Student: The target is a MogA/MoaB family molybdenum cofactor biosynthesis protein from Corynebacterium.

Target sequence: MMYESSSARQSGERFNTAVIVYDNRIKSGERTDKFASRISDYPLNAVSYTVIEEDEEKFRAALTAALNSQARVILTLGGTGLRAANRVPDVTKEFIDRELTGLETQILLVGLENTSRAGLSRAVIGTTDTGKLIVNCPSSSGGIKDTLGIVIPLLEPVFDQLDETD

Starting minibinder sequence: HKMSKEDIKEQALKQAVKEFEALGGELEDSKVYAIALNAARKFRDKYGVDLDEVFDAVVEVLEKALEEIEAQ

Predicted complex (target, then binder):
């Protein structure tokens, strides 16, 4: 077998995903969490699903824990707008080795077909030096669809490149 | 022959046990929604049953189990 990662094939480990929800109202129970249902349309194997308060240090801790897990994809939901507490992209950049600005642009273009508000997203997508992909996703249902509709079909070529050896 | 509601719950829980075991067989807060999501998606793909119905059923069982563990 040219490709010998049996655990990745057996469990779908290439797409093993840590999900982090950054939302005070969901954390407090004041709002029903609809993100799980919305992301279920995509073939991501969830290895963790964590809801945290909208707090920069709690997000840094959650992101650090996800990056130290078996997840290859870290999907963050919320915290990408302009409110002062929306620090998800800023913290994410601390961990990014290579930002995928082309992918960010592709998602923006799709979102702008539906609403000019897509231009207000600060979402970041990039890879780490440990071969993981971090995907910031806006909290709106349209933003989730636009983001994952573009990203999911590209996961295979992303990990094909990340897994290449020189 | 359509699956009854009782049959749906039984099969959904069997799928959830598989997902629980795949995630290491240890129940904690961060895995409840992960197990439910994985199980509900696979169950919908296999049987065509509404994802939210399966997800909610699995979450309910797992949250009760976690509450029992934490009450020790």
């Amino acid at each position: 077998m040219m490709y010998e990662s049996s655990s990745a094939r057996q469990s779908g480990e290439r797409f093993n995903t840590a999900v982090i929800v950054y939302d005070n109202r969901i954390k407090s129970g004041e709002r029903t969490d609809k993100f799980a249902s919305r992301i279920s349309d995509y073939p991501l194997n969830a290895v963790s699903y964590t809801v945290i308060e909208e707090d920069e240090e709690k997000f840094r801790a959650a992101l650090t824990a996800a990056l130290n897990s078996q997840a290859r994809v870290i999907l963050t939901l919320g915290g990408t707008g302009l409110r002062a507490a929306n620090r998800v992209p800023d913290v994410t950049k601390e961990f990014i080795d290579r930002e995928l600005t082309g992918l960010e642009t592709q998602i923006l273009l799709v979102g702008l077909e539906n609403t000019s508000r897509a231009g207000l997203s600060r979402a970041v997508i990039g890879t780490t030096d440990t071969g993981k992909l971090i995907v910031n996703c806006p909290s709106s249902s349209g933003g989730i669809k636009d983001t994952l509709g573009i990203v999911i079909p590209l996961l295979e070529p992303v990990f094909d490149q990340l897994d290449e050896t020189d | 022959h359509k699956m009854s509601k009782e049959d749906i719950k039984e099969q959904a829980l069997k799928q959830a046990v598989k997902e629980f075991e795949a995630l290491g067989g240890e129940l904690e807060d961060s895995k409840v929604y992960a197990i439910a999501l994985n199980a509900a998606r696979k169950f919908r793909d296999k049987y065509g049953v509404d994802l939210d119905e399966v997800f909610d059923a699995v979450v309910e069982v797992l949250e009760k189990a976690l509450e029992e563990i934490e009450a020790q």

Tutor: All structures and changes in binding discussed here are computed, not measured.

Student: Which binds more tightly, a variant with S30F and L51T or the starting design, our reference?

Tutor: Neither; they are predicted to be equivalent, so the reference stays. Binder Phe30 keeps Ser30's hydrogen bond to target Tyr49, which needs only the two backbones, and adds packing against target Ser48. Binder Thr51 loses Leu51's contacts with target Ser37 and Ser40. A gain may offset a loss, or both may matter little.

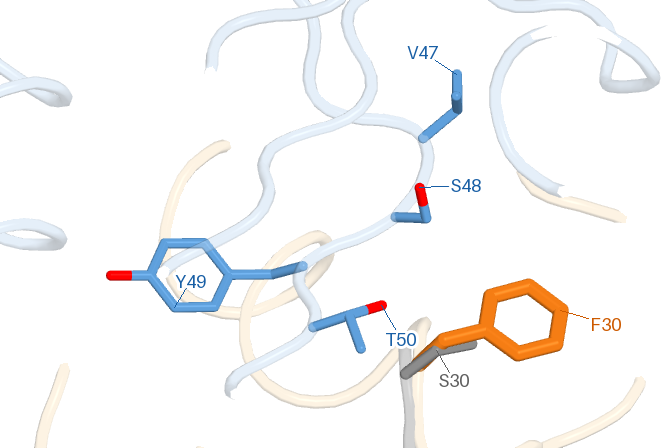
S30F beside target Ser48 and Tyr49, with the old side chain gray, the new one orange and target residues blue. In every panel, a dashed line is a polar contact in that particular model; a bond that most other predictions lack is treated as absent in the text.

Student: Would swapping in L23K and Y33N improve our binder?

Tutor: No, a large setback is predicted. Binder Leu23 rests against target Val47, and binder Tyr33 against target Asp33 and Tyr49. The variant cannot be placed reliably, so its contacts are unknown. Losing nonpolar packing at either position could be responsible.

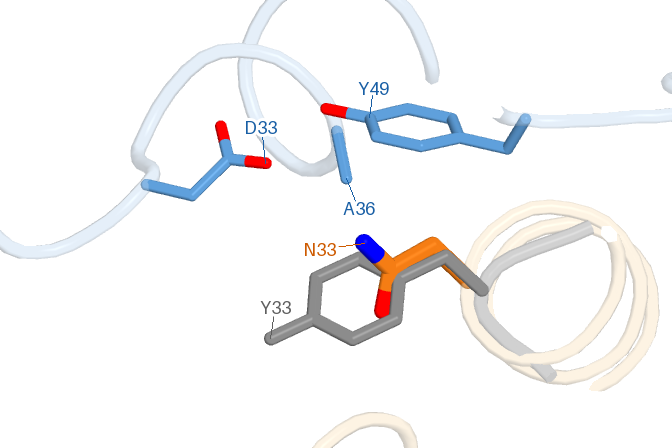
Y33N overlaid on the reference pose, near target Asp33, Ala36 and Tyr49.

Student: If the reference acquires L23T and Y33G, which way does binding move?

Tutor: Sharply downward, the prediction says, again without a dependable structure. Threonine offers target Val47 less nonpolar surface, while glycine removes the aromatic ring and may loosen the binder's second helix. This step cannot separate those effects.

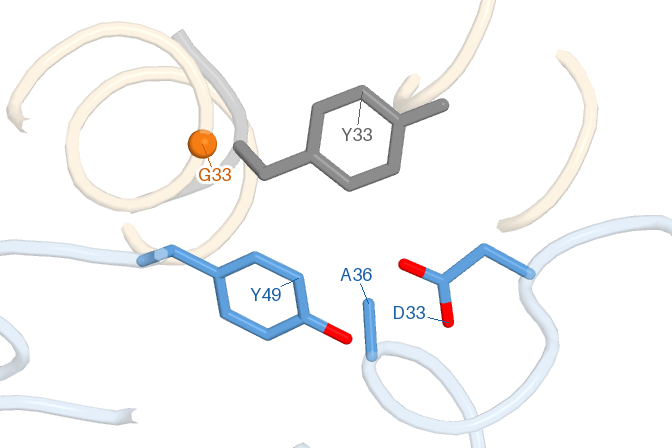
Y33G with target Asp33, Ala36 and Tyr49.

Student: What does F55V do to complex formation?

Tutor: It is predicted to disfavour it. Phe55, in the binder's third helix, covers target Ala36. The variant's placement is uncertain, but valine may be too short to reach that small methyl side chain.

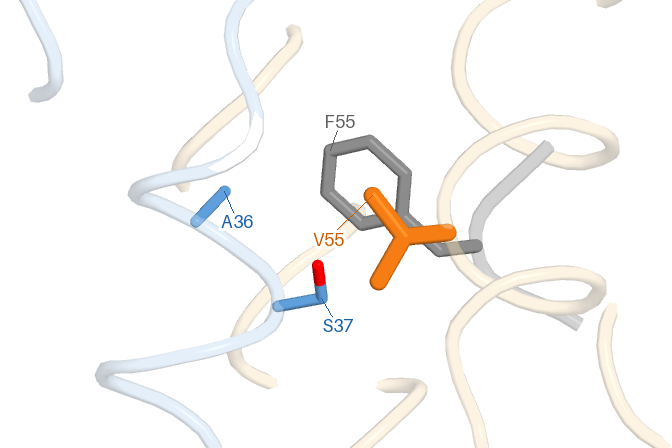
F55V next to target Ala36 and Ser37.

Student: Should I expect Y33V with N38Y to leave binding intact, or change it?

Tutor: Expect a change, much for the worse. Binder Asn38 fits against target Ala46 and hydrogen-bonds to its backbone and to target Asn45. No trustworthy complex emerges for the variant. Tyrosine may be too bulky for that polar fit, and valine too small to replace binder Tyr33.

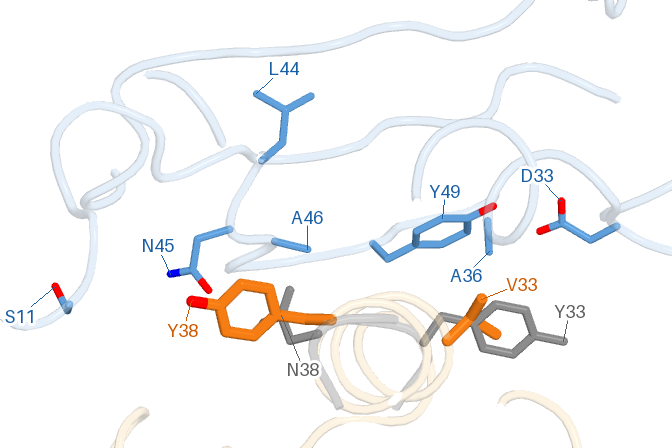
N38Y and Y33V overlaid on the reference pose, with target Asp33, Asn45, Ala46 and Tyr49.

Student: Is S30L with L37F an improvement or a regression?

Tutor: A predicted regression, with the new contacts unresolved. Binder Leu37 nestles against target Ile39 and Ser40, where a rigid ring may fit poorly. Binder position 30 bonds through its backbone and accepts phenylalanine in the first step, so suspicion leans toward L37F, though neither edit is isolated.

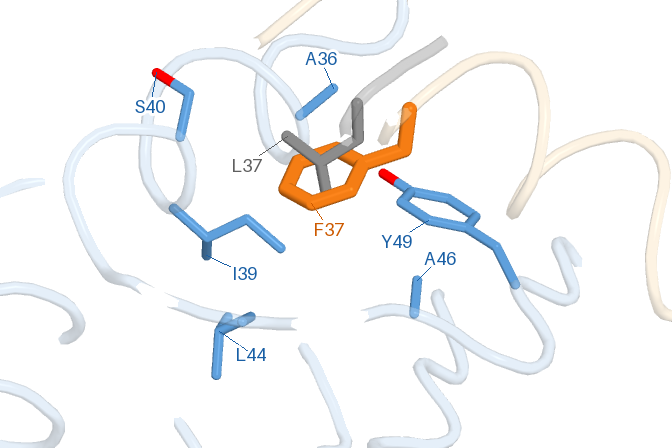
L37F among target Ala36, Ile39, Ser40 and Ala46.

Student: Compare the R41F variant with the reference: which binds more tightly?

Tutor: The reference does, by prediction. Binder Arg41 lies against target Pro43. Phenylalanine could in principle pack against proline too, yet the variant finds no convincing position, which suggests that arginine's charge or flexible reach matters.

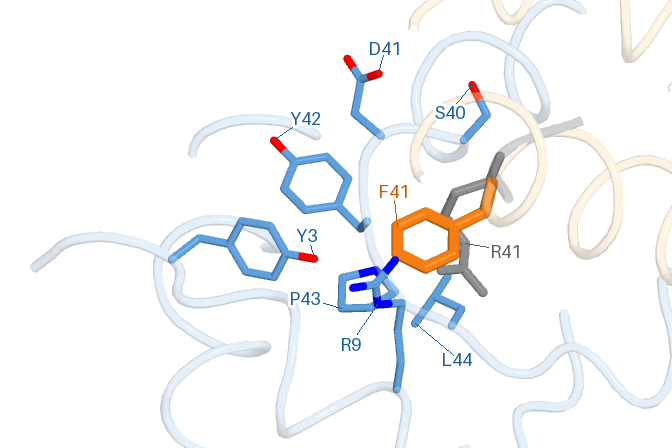
R41F near target Tyr42, Pro43 and Leu44.

Student: Would taking K31E and N38E improve the design?

Tutor: No, predicted binding suffers badly. Binder Lys31 only grazes target Val47, whereas binder Asn38 makes hydrogen bonds. The new arrangement is unclear, but glutamate cannot donate a hydrogen bond as asparagine does, and both edits make the binder more negative against a site that already carries acidic residues.

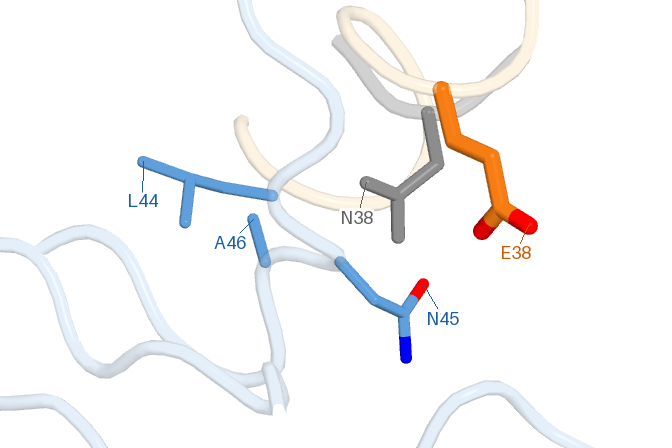
N38E overlaid on the reference pose, beside target Leu44, Asn45 and Ala46.

Student: Suppose the reference acquires L13I and Y33D. Where does binding go?

Tutor: Far downward, as modelled, with no reliable placement. Binder Leu13 has no lasting target contact, while Y33D would put a negative charge near target Asp33 in place of a ring. Every variant replacing binder Tyr33 so far fares poorly, although each carries a second edit.

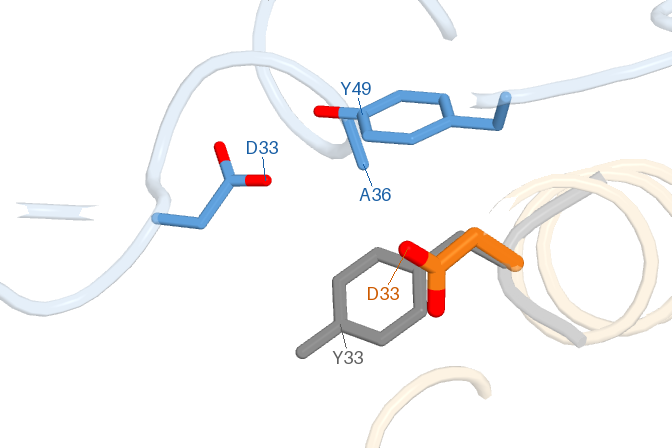
Y33D overlaid on the reference pose, with target Asp33, Ala36 and Tyr49.

Student: How does E19T affect complex formation?

Tutor: It is predicted to be strongly disfavoured. Binder Glu19 makes no consistent contact with the target, and the variant gives no dependable complex, so contacts do not explain this. Threonine's branched side chain might unsettle the first helix.

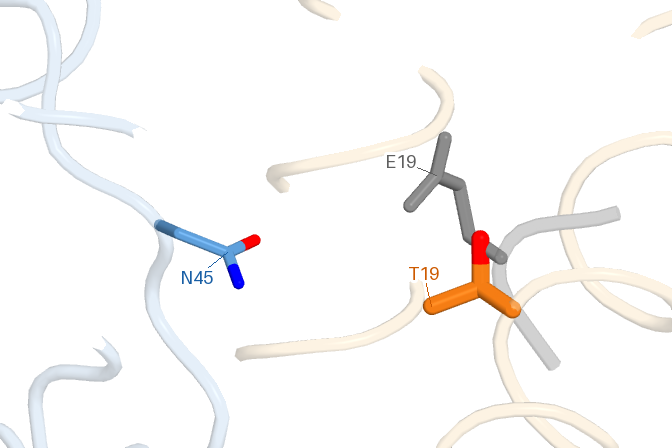
E19T with target Asn45.

Student: Does L51K leave binding intact, or change it?

Tutor: It changes predicted binding greatly for the better, and this variant becomes the reference. Binder Leu51 simply packs against target Ser37 and Ser40. Lys51 packs against target Ser40 and Asp41, hydrogen-bonds to the backbone and side chain of Ser37, and forms a salt bridge with Asp41. Lysine seems to suit this polar patch because its carbon chain supplies packing while its charged tip finds oxygen partners.

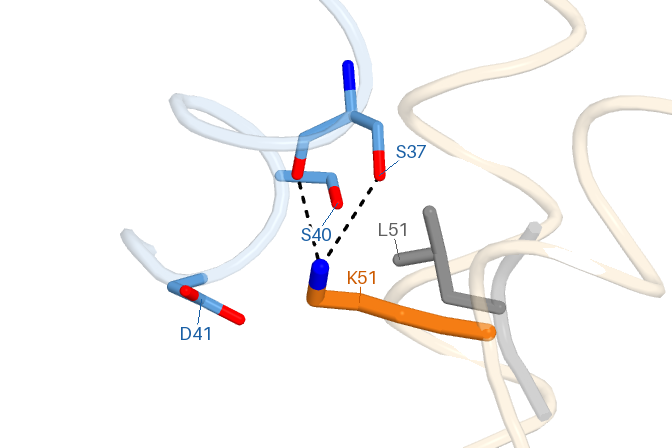
L51K beside target Ser37, Ser40 and Asp41.

Student: Is L37R an improvement or a regression over this new reference?

Tutor: A severe regression in predicted binding. Binder Leu37 now sits among target Ala36, Ile39, Ala46 and Tyr49. Arginine's contacts cannot be assigned, but burying a long, charged side chain in those largely nonpolar surroundings is probably costly.

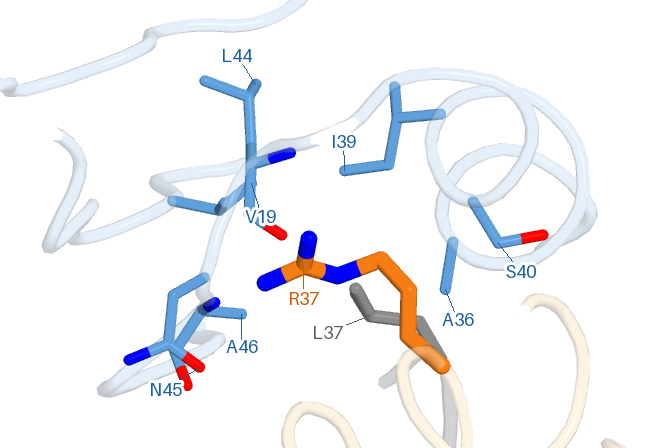
L37R overlaid on the reference pose, among target Ala36, Ile39 and Ala46.

Student: Which binds more tightly, the reference or a variant adding D29E and F43V?

Tutor: The variant, by a wide predicted margin, so both edits join L51K in the reference. Binder Asp29 just brushes target Tyr49, and Glu29 keeps no regular contact; nor does binder position 43, before or after. These contacts do not explain the gain. An effect on the binder's own fold is possible, and neither edit can take the credit alone.

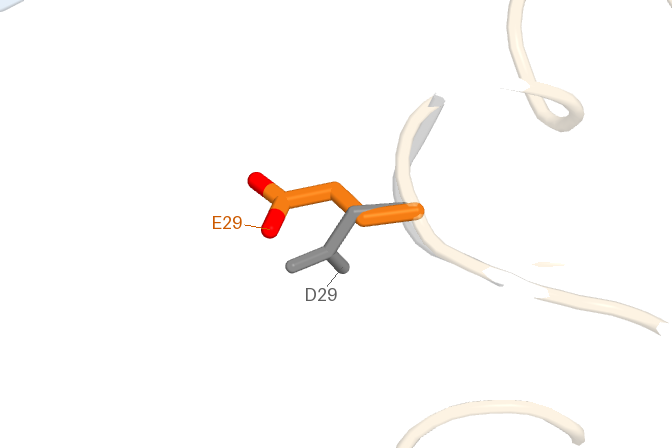
D29E, with no target residue near enough to be drawn.

Student: Would switching to a variant with L37R and N38Q help?

Tutor: No, it is a major predicted setback, leaving the binder's position unsettled. Arginine again replaces binder Leu37, here packed against target Ala36, Ala46 and Tyr49. Glutamine keeps binder Asn38's amide but may overshoot the backbone of target Ala46. Since L37R alone is damaging in the earlier reference, this says little about N38Q.

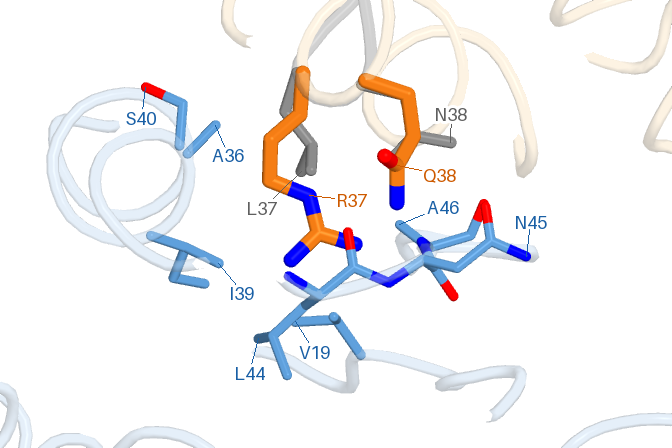
L37R and N38Q overlaid on the reference pose, near target Ala36, Asn45 and Ala46.

Student: If the reference picks up E19Q and D52Y, which direction does binding take?

Tutor: Downward, according to the prediction. Binder Asp52 hydrogen-bonds to target Ser37; Tyr52 merely leans on it, and binder Lys51 also loses its bond to that serine's side chain. Binder Gln19 skims target Asn45, and binder Lys42 gains a salt bridge with target Glu13. The lost hydrogen bonds plausibly outweigh those additions, though either edit could contribute.

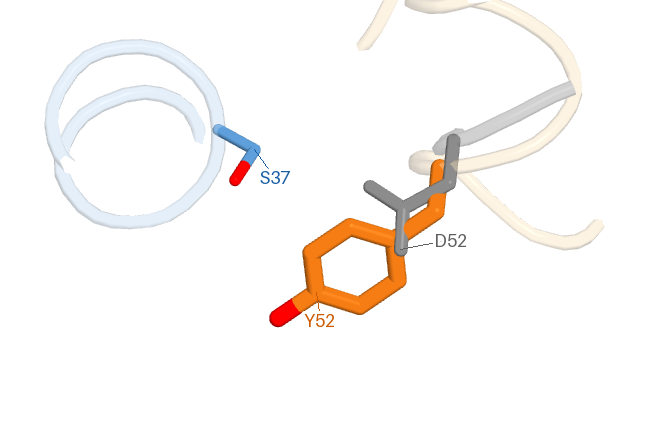
D52Y next to target Ser37.

Student: What is the outcome of R41L for complex formation?

Tutor: It is predicted to be heavily disfavoured. In this reference, binder Arg41 packs against target Glu13 and Pro43, forms a salt bridge with Glu13, and hydrogen-bonds to the backbones of target Tyr42 and Leu44. Leucine retains only the Pro43 contact. Elsewhere, binder Leu37 leaves target Ala46, and binder Lys51 loses a hydrogen bond to target Ser37 while gaining packing against Ser40. Together with R41F, this suggests that a nonpolar side chain cannot replace arginine's polar head.

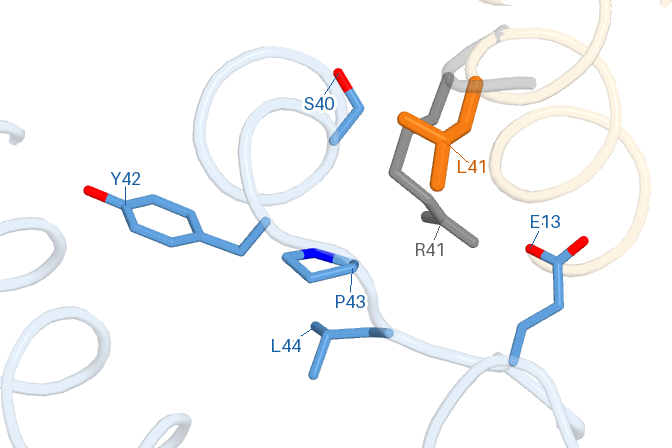
R41L with target Glu13, Tyr42, Pro43 and Leu44.

Student: Which design is best overall?

Tutor: The one carrying D29E, F43V and L51K, which is predicted to bind far better than the start.

Its sequence: HKMSKEDIKEQALKQAVKEFEALGGELEESKVYAIALNAARKVRDKYGVDKDEVFDAVVEVLEKALEEIEAQ

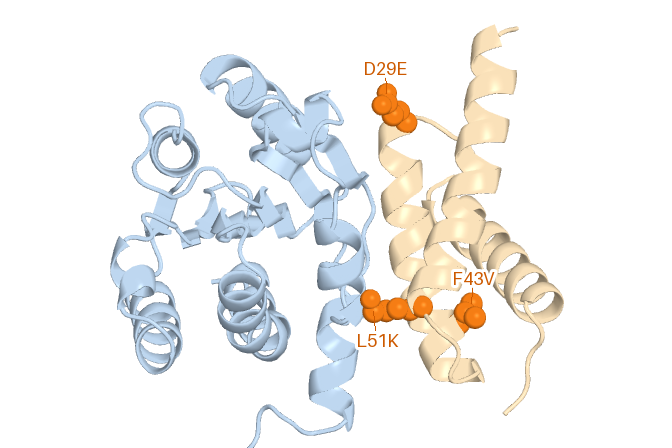
The whole final complex, with the target pale blue, the binder pale orange and the side chains changed from the start as orange spheres.

Student: So what does this target want from a binder?

Tutor: The predictions favor nonpolar packing bordered by well-matched polar groups. On the binder's second helix, aromatic Tyr33, small Ala34 and aliphatic Leu37 cover target Ala36 and the stretch from Ala46 to Tyr49. Binder Leu23 and Phe55 extend that packing at target Val47 and Ala36, respectively. Binder Asn38 and the backbone of position 30 hydrogen-bond to the target's main chain.

They also favor long, positive side chains at binder positions 41 and 51: arginine for target Glu13 and the nearby loop backbone, and lysine for target Ser37 and Asp41. Binder Arg44 also pairs with target Asp41, and binder Asp52 with target Ser37. Binder Glu19, and Glu29 with Val43, are preferred for reasons their contacts leave open.

On the binder, the predictions argue against a charge at 37, a nonpolar residue at 41 and a smaller one at 55. Less directly, since those edits come in pairs, they also discourage replacing Tyr33, Asn38 or Asp52.